Shaping a minibinder against a nuclear transport factor 2 family protein

The starting design is a 94-residue minibinder of helices and strands, and the model finds no reliable way to seat it on its target, a nuclear transport factor 2 family protein from Pinirhizobacter.

Target sequence: MMMASRFTASIGSVLLLVAGLAQASHPKLPPDLARAAADYDQAQIHSNRAGLEKALADDWILANTAGKTQTKQQFIAESVAPGSSVEPFTVQDETIRVWGDGATLAGLVDYKGKSEGKPFQARIRFVDVWRKKDGRWQVVYTQAARVP

Starting design: SKKEKLREQLRKLREAKKNGEPISAKFLVEVLKSLVEVLKASKIKPSRNRSGTATVTLYDKDGKPLYSLTLFVSENDKGEPLFELESEKAFKDI

A model of the two together, with the target as the first chain:
């Protein structure tokens, strides 16, 4: 069974953790896109309807891990429904492309939370396609696949 | 007390966010150490949600989250790291 390695930390490990964060490169991600992506991640983790509405384009589509599509409204309704939650997550194996008013932000995540009060977890490889329009970055398309 | 020290540190952190001011790595270490101690965290897990942004989450011994901080990571003119608080979440009262 492949298990995501959990970092078990003592107080002494806090220094090493922060040093590691400080050494993280800032790839060629425009600052405004970085903030928009962070806001979107937090909206998911906090089940924040307003944040999700802001982050996702009105015509956004999710190709989900079941091979089906979901609209923005379906995704948001699921995300904020009672008994739904998402734990903070780490994006691994990042792949980033930025070209003018477009971007892809992709990676691998060990995704945990609850759905309808029941716990779930899955290892997911995803890509978010971002578009800048009228000075704002939004996600216009997401594809997610469960990793066996 | 340790709780009073943490409350003051969090006040400073929130004030820095309100003023658009980044914080130093040293101050971030101090805040995290205080959170671990006061909340009796068993694990502290970094995550880089997206490039340039990181989340640090504290967990109890059962793997339940206790607190998280999301930070934008940058550098000053000398290449020294700076952190800007994007958000925080407490999963129980401090």
């Amino acid at each position: 069974m492949m298990m995501a390695s959990r970092f078990t930390a003592s107080i002494g490990s806090v220094l090493l953790l922060v040093a590691g964060l400080a050494q993280a490169s800032h790839p060629k991600l425009p600052p405004d896109l970085a903030r928009a992506a962070a806001d979107y991640d937090q909206a998911q983790i906090h089940s924040n309807r307003a944040g999700l509405e802001k982050a996702l384009a009105d015509d956004w589509i999710l190709a989900n891990t079941a091979g089906k599509t979901q609209t923005k409204q379906q995704f948001i309704a699921e995300s904020v429904a009672p008994g739904s939650s998402v734990e903070p997550f780490t994006v691994q194996d990042e792949t980033i492309r930025v070209w003018g008013d477009g971007a892809t932000l992709a990676g691998l995540v060990d995704y945990k939370g609850k759905s309808e009060g029941k716990p779930f977890q899955a290892r997911i490889r995803f890509v978010d396609v971002w578009r800048k329009k009228d000075g704002r970055w939004q996600v216009v398309y997401t594809q997610a696949a469960r990793v066996p | 007390s340790k709780k009073e020290k943490l409350r003051e540190q969090l006040r400073k952190l929130r004030e820095a966010k309100k003023n658009g001011e980044p914080i130093s790595a040293k101050f971030l270490v101090e805040v995290l150490k205080s959170l671990v101690e006061v909340l009796k965290a068993s694990k502290i897990k970094p995550s880089r949600n997206r490039s340039g942004t990181a989340t640090v989450t504290l967990y109890d011994k059962d793997g339940k989250p206790l607190y998280s901080l999301t930070l934008f990571v940058s550098e000053n003119d000398k290449g020294e790291p700076l952190f800007e608080l994007e958000s925080e979440k407490a999963f129980k009262d401090i």

Every structure here, and every gain or loss in binding, is a computed prediction that no measurement has confirmed. Each round applies a few changes to the best design so far, and they carry forward only if the result improves on it.

What happens with G52N+S74N+E86D, in a loop and the third and fourth strands of the binder? With no settled pose, the old residues have no contacts to report. The predicted effect is about neutral. Adding amides and shortening an acid leaves the binder just as hard to place, and the starting design stays.

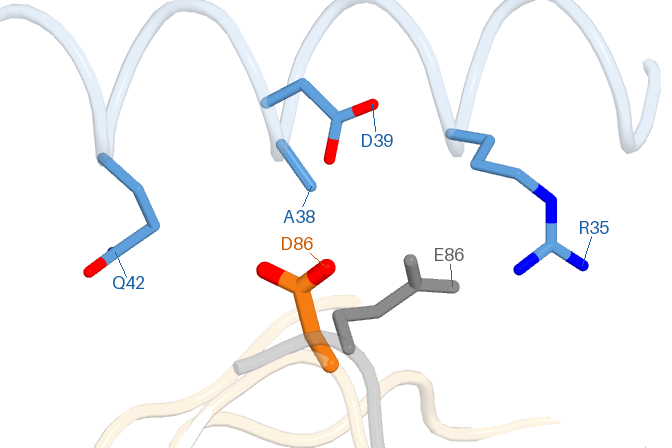
E86D is shown with the old side chain in gray, the new one in orange, and target Arg35, Ala38, Asp39 and Gln42 in blue. The close-ups each come from a single predicted structure, whose polar contacts are dashed; the text counts only contacts that most of the models share.

How does L28H+K43A fare? Binder Leu28 lies in the second helix and Lys43 in the first strand, neither with a dependable partner. This variant is less likely to bind, by the model, and is dropped. Its placement is also uncertain, so contacts cannot explain the loss.

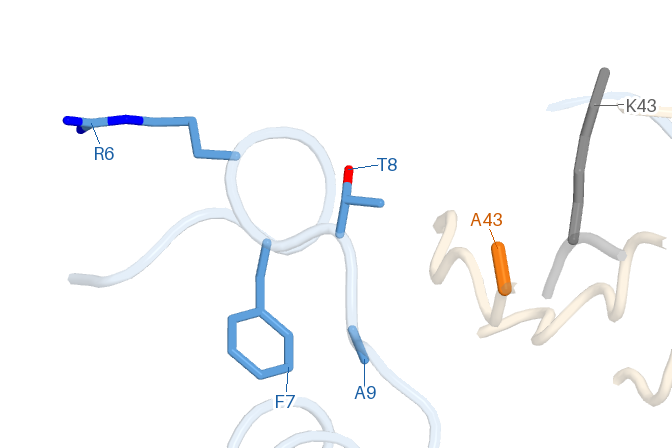
K43A is shown with target Arg6, Phe7, Thr8 and Ala9.

What about N49M+T70S, in the binder's first and third strands, again without defined contacts? Predicted binding is essentially unchanged. A hydrophobic methionine and a smaller serine give this sequence no definite position on the target, and neither is kept.

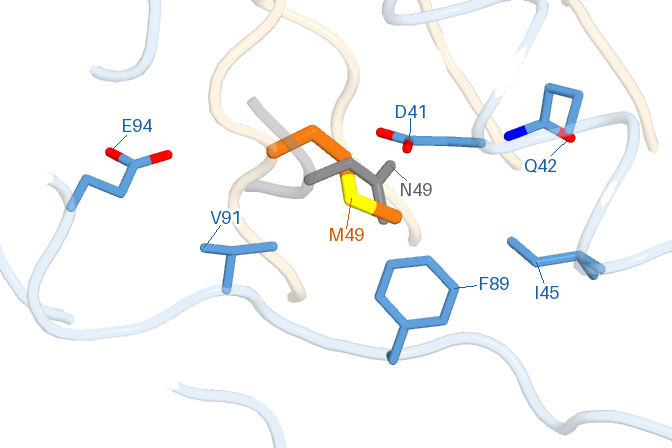
N49M appears with target Asp41, Gln42, Ile45, Phe89, Val91 and Glu94.

Does L32Q+S47A+T53K make a difference? These sites, in the binder's second helix and first two strands, have no established partners either. The predicted effect is negative, and the pose remains unresolved. Trading a helical leucine for polar glutamine could cost hydrophobic packing, but no contacts confirm that.

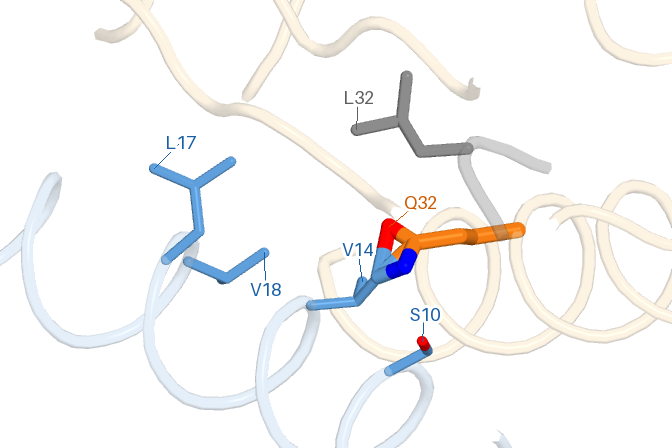
L32Q is shown with target Ser10, Val14, Leu17 and Val18.

What follows from F72L+E75K, which replaces an aromatic ring and reverses a charge in the third strand of the unplaced binder? The pair is predicted to stabilize the complex greatly, giving a new best design so far. The binder now has a defined pose, with Leu72 against Ala34 and Arg35 of a target helix and Lys75 grazing target Ala22 and Ser25. Leucine may fit that helix better than a bulky ring, although the changes share the credit.

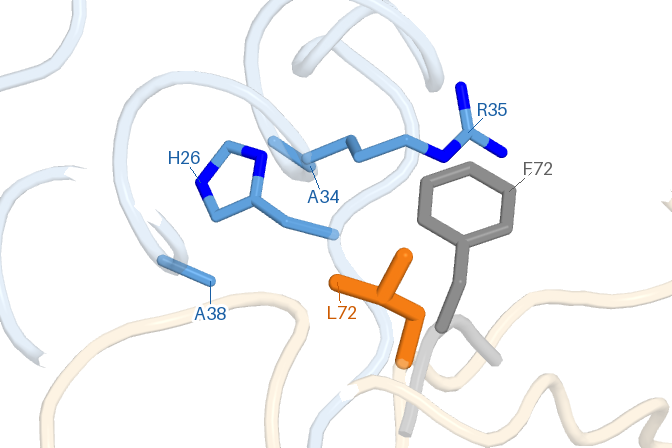
F72L appears with target His26, Ala34, Arg35 and Ala38.

How does the first strand respond to I44M+P46A? Binder Ile44 makes a backbone hydrogen bond with target Phe7 and touches Ala9 and Leu17, while Pro46 rests against target Arg6, Phe7 and Leu17. The variant is far less likely to bind, by the model. Met44 now pairs its backbone with target Ala9, Ala46 takes over the bond to target Phe7, and binder Ser42 loses its bond to Ala9. The pairing appears to slip by two residues, suggesting that the original side chains hold a better alignment.

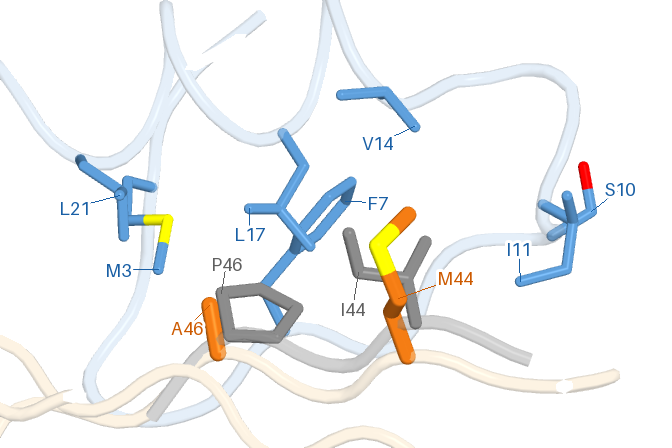
I44M+P46A is shown with target residues including Phe7, Ile11, Val14 and Leu17.

What does R48K+G52S do? Binder Arg48, in the first strand, forms a salt bridge with target Glu94 and a backbone hydrogen bond to Thr90. Gly52, in a binder loop, bonds backbone to backbone with target Ala24. The predicted effect is strongly negative, and the pose becomes uncertain. Lysine may not reproduce arginine's reach, or the loop may need glycine's flexibility.

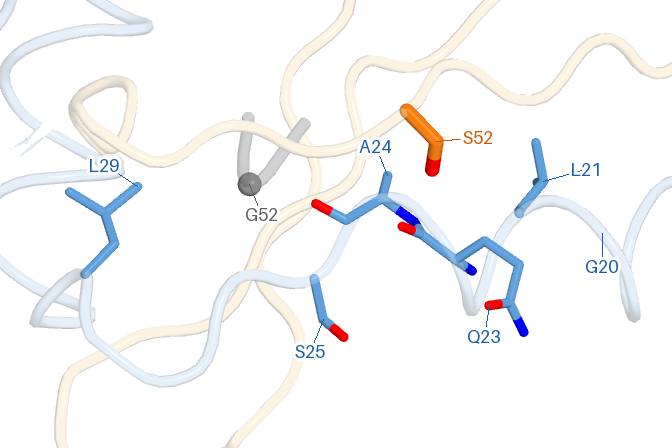
G52S is laid onto the earlier design's pose, near target Leu21, Gln23, Ala24 and Ser25.

And K43G+L72F? Binder Lys43 only brushes target Phe7 and Ala9, whereas Leu72 sits against target Ala34 and Arg35. Together the changes are predicted to destabilize the complex severely. No reliable pose survives, even with Lys75 still present. That fits a preference for leucine at position 72, but glycine could also loosen the first strand.

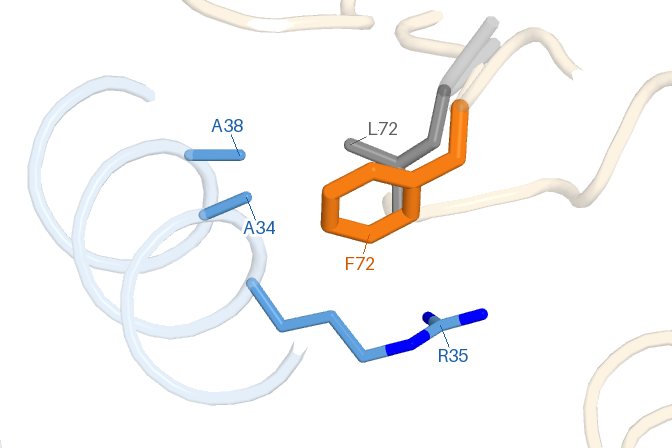
L72F is shown with target Ala34, Arg35 and Ala38.

What comes of S47T+N49M+T70S? Binder Ser47 and Thr70 have no consistent partners, and Asn49 hydrogen-bonds to the backbones of target Phe89 and Val91. This variant is more likely to bind, by the model, and becomes the best design so far. Thr47 and Met49 both lie against target Pro88 and Phe89, the backbone bond to Val91 persists, and Ser70 meets target Gln42. Binder Thr55 also gains a hydrogen bond to that glutamine. Added nonpolar surface plausibly suits the hydrophobic target loop. N49M+T70S was neutral earlier, but in a binder without a settled pose, so this does not single out S47T.

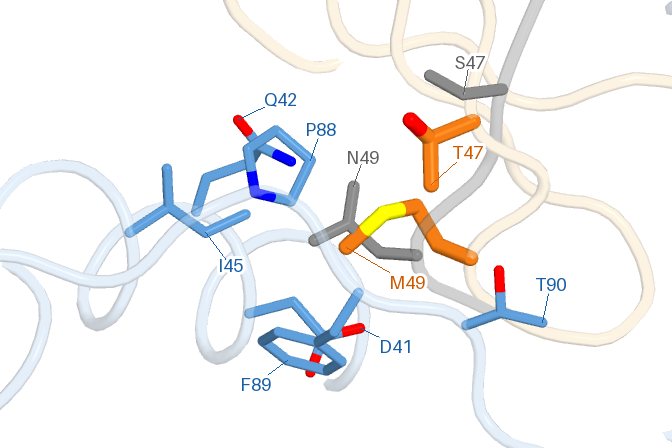
S47T+N49M appears with target Asp41, Gln42, Ile45, Pro88, Phe89 and Thr90.

Where does V29T+A90I lead? Val29, in the binder's second helix, contacts target Val14, Leu15 and Val18, while Ala90 in its fourth strand has no regular partner. The predicted effect is negative and large. Thr29 retains only target Leu15, Ile90 finds no lasting contact, and binder Thr47 leaves target Pro88 and Phe89. A hydroxyl may suit the hydrophobic helix poorly, or the bulkier isoleucine may disturb the binder's strands.

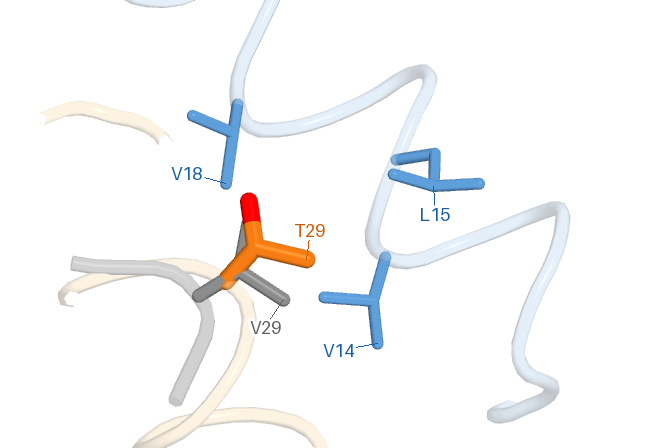
V29T is shown with target Val14, Leu15 and Val18.

Do the loop changes K40R+F91Q matter? Binder Lys40 makes no persistent contact, and Phe91 just reaches target His46. By the model, the variant is much less likely to bind, and it can no longer be placed reliably. Such sparse contacts do not explain so large a loss.

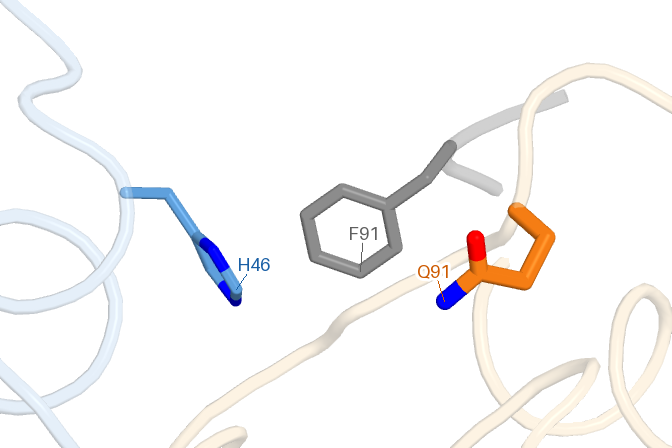
F91Q is laid onto the earlier design's pose, with target His46.

How about A41E+I44T? Ala41, in a binder loop, lightly touches target Phe7, and Ile44 leans on target Leu17. These changes are predicted to destabilize the complex sharply, leaving no dependable pose. Both add polarity beside hydrophobic target residues, where shielding a charge or hydroxyl from water is probably costly.

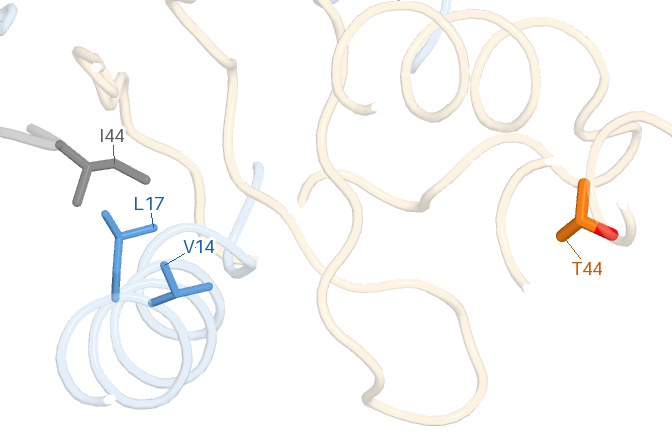
I44T is laid onto the earlier design's pose, with target Val14 and Leu17.

What is the effect of E86L+F91H? Glu86, in the binder's fourth strand, touches target Ala38 and the similarly charged Asp39, while Phe91 skims target His46. The predicted effect is strongly negative. Leu86 contacts target Ala38 and Gln42, His91 has no stable partner, and binder Thr47 loses target Phe89. Any relief of charge repulsion seems outweighed, though either change could be responsible.

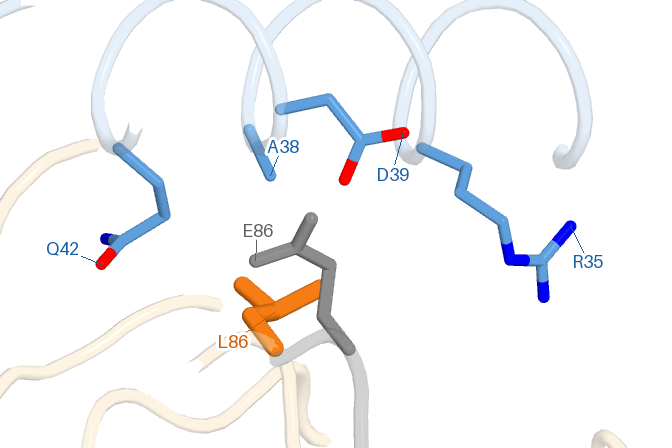
E86L is shown with target Arg35, Ala38, Asp39 and Gln42.

Does S24T+T53S shift anything? Ser24, in a binder loop, has no regular contact, and Thr53 in the second strand grazes target Ala24, Ala34 and Ala38. The variant is about equally likely to bind, by the model, and is not kept. Thr24 still lacks a partner and Ser53 brushes target Ala38, so a methyl group more or less appears to matter little here.

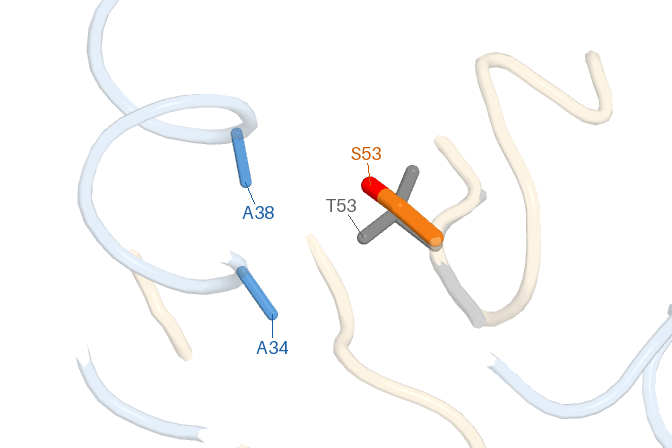
T53S appears with target Ala34 and Ala38.

What happens when the pairing is V29T+E86L? Binder Val29 starts against target Val14, Leu15 and Val18, and Glu86 against target Ala38 and Asp39. The model makes this variant far less likely to bind. Thr29 keeps only target Leu15, and Leu86 only target Ala38. Thinner packing on both target helices may outweigh gains elsewhere, including a hydrogen bond from binder Ser87 to target Gln42.

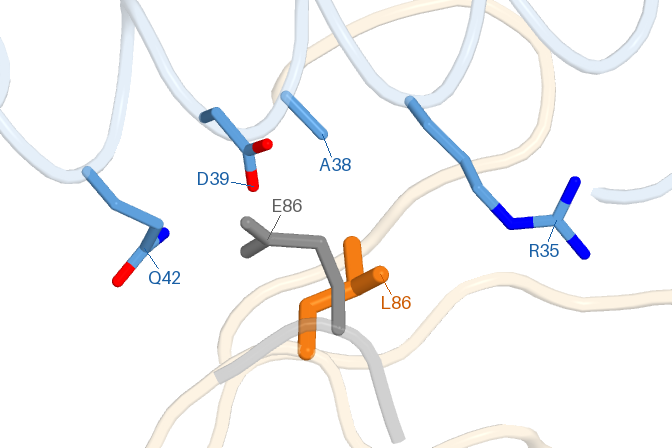
E86L appears beside target Arg35, Ala38, Asp39 and Gln42.

How does the binder take P46N+F83S? Its Pro46 touches target Leu17, and Phe83 in its fourth strand covers target Val18 and Leu21. The pair is predicted to destabilize the complex greatly, and the pose is lost. The likely reason is that polar side chains replace nonpolar ones along the same hydrophobic target helix.

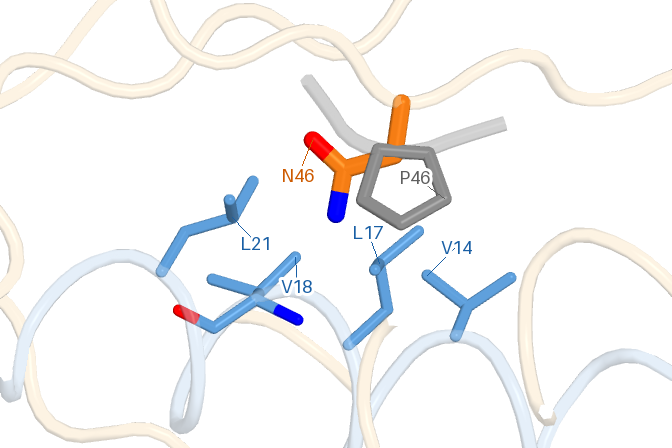
P46N is shown with target Val14, Leu17, Val18 and Leu21.

What does V29T+A54F bring? Binder Val29 again contacts target Val14, Leu15 and Val18, and Ala54 in the second strand scarcely reaches target Leu21. The predicted effect is positive, and both changes join the best design so far. Phe54 lies against target Leu21 and Ala24, while Thr29 again holds only target Leu15. Binder Lys45 gains target Phe7, and Arg48 regains its salt bridge with target Glu94. The ring probably fills space that alanine leaves open. Since V29T also occurs in two much poorer variants, it may simply be tolerated here, but neither change is tested alone.

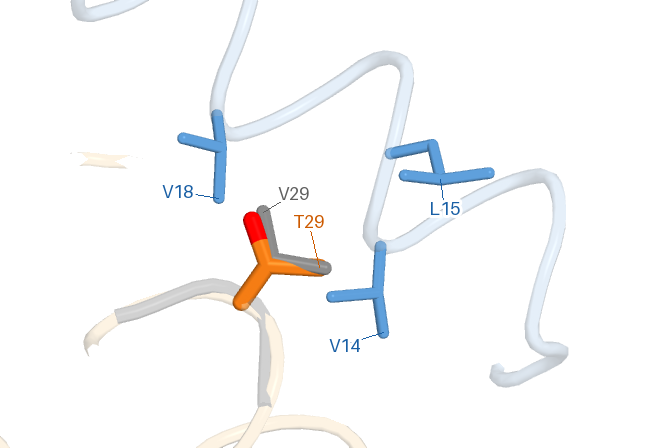
V29T appears beside target Val14, Leu15 and Val18.

And what of F83M+E86L? Binder Phe83 now covers target Val18, Leu21 and Ala22, and Glu86 touches target Arg35 and Asp39. The predicted effect is heavily negative. Met83 retains only target Ala22, Leu86 shifts to target Ala38 and Gln42, and binder Thr55 loses its hydrogen bond to Gln42. Methionine seems a poor substitute for the broad ring, though E86L, which accompanies a large loss in every variant carrying it, may contribute too.

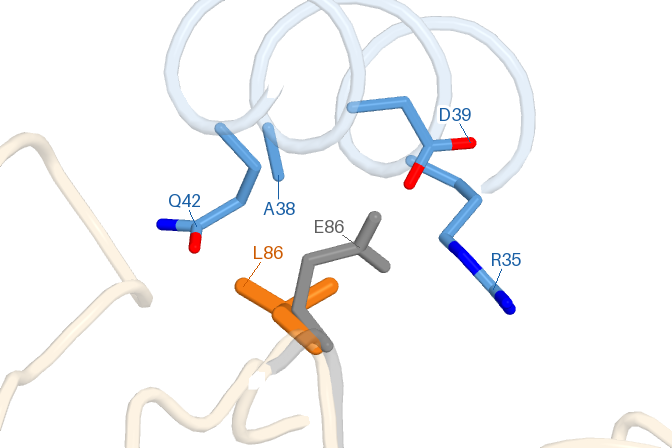
E86L is shown with the old binder laid onto the new pose, beside target Arg35, Ala38, Asp39 and Gln42.

The best design overall carries V29T+S47T+N49M+A54F+T70S+L72 and Lys75, the last two from F72L+E75K. It has a confidently predicted interface and is far more likely to bind than the starting design, by the model.

Final design: SKKEKLREQLRKLREAKKNGEPISAKFLTEVLKSLVEVLKASKIKPTRMRSGTFTVTLYDKDGKPLYSLSLLVSKNDKGEPLFELESEKAFKDI

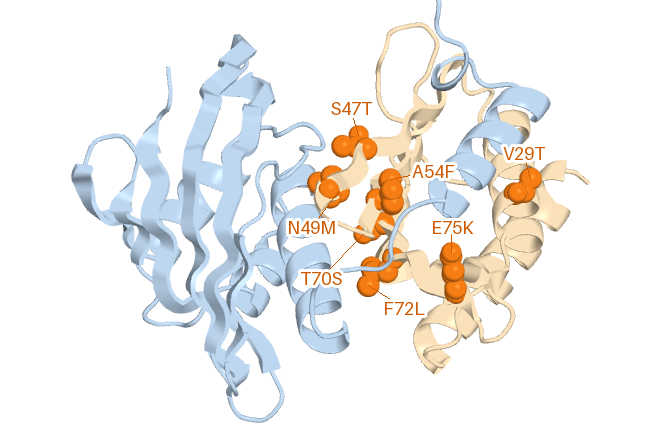
The whole final complex shows the target in pale blue and the binder in pale orange, with side chains that differ from the start as orange spheres.

The predictions favor a binder that covers the target's hydrophobic helix, from Ile11 to Ala22, with largely nonpolar side chains. Binder Leu28, Leu32, Ile44, Pro46 and Val56 supply aliphatic surface, while Phe54 and Phe83 supply broad rings around target Leu21. They also favor a first strand held at both ends by backbone hydrogen bonds, from Ser42 and Ile44 to target Ala9 and Phe7, and from Met49 to target Val91. Along that strand, Thr47 and Met49 offer nonpolar surface to target Pro88 and Phe89, and Arg48 offers a positive charge to target Glu94.

On the more polar target helix, the favored design places Leu72 against target Ala34 and Arg35, pairs binder Arg50 and Glu84 with target Asp41 and Arg35 in salt bridges, and hydrogen-bonds binder Thr55 to target Gln42.

The predictions argue against polar replacements at binder positions 44, 46 and 83, shifting the first strand's pairing, and restoring phenylalanine at 72. They also counsel caution in replacing binder Lys43, Arg48, Gly52, Glu86 or Phe91, even where a contact looks slight or a charge looks mismatched. Because the changes come in combinations, each of these preferences remains an inference.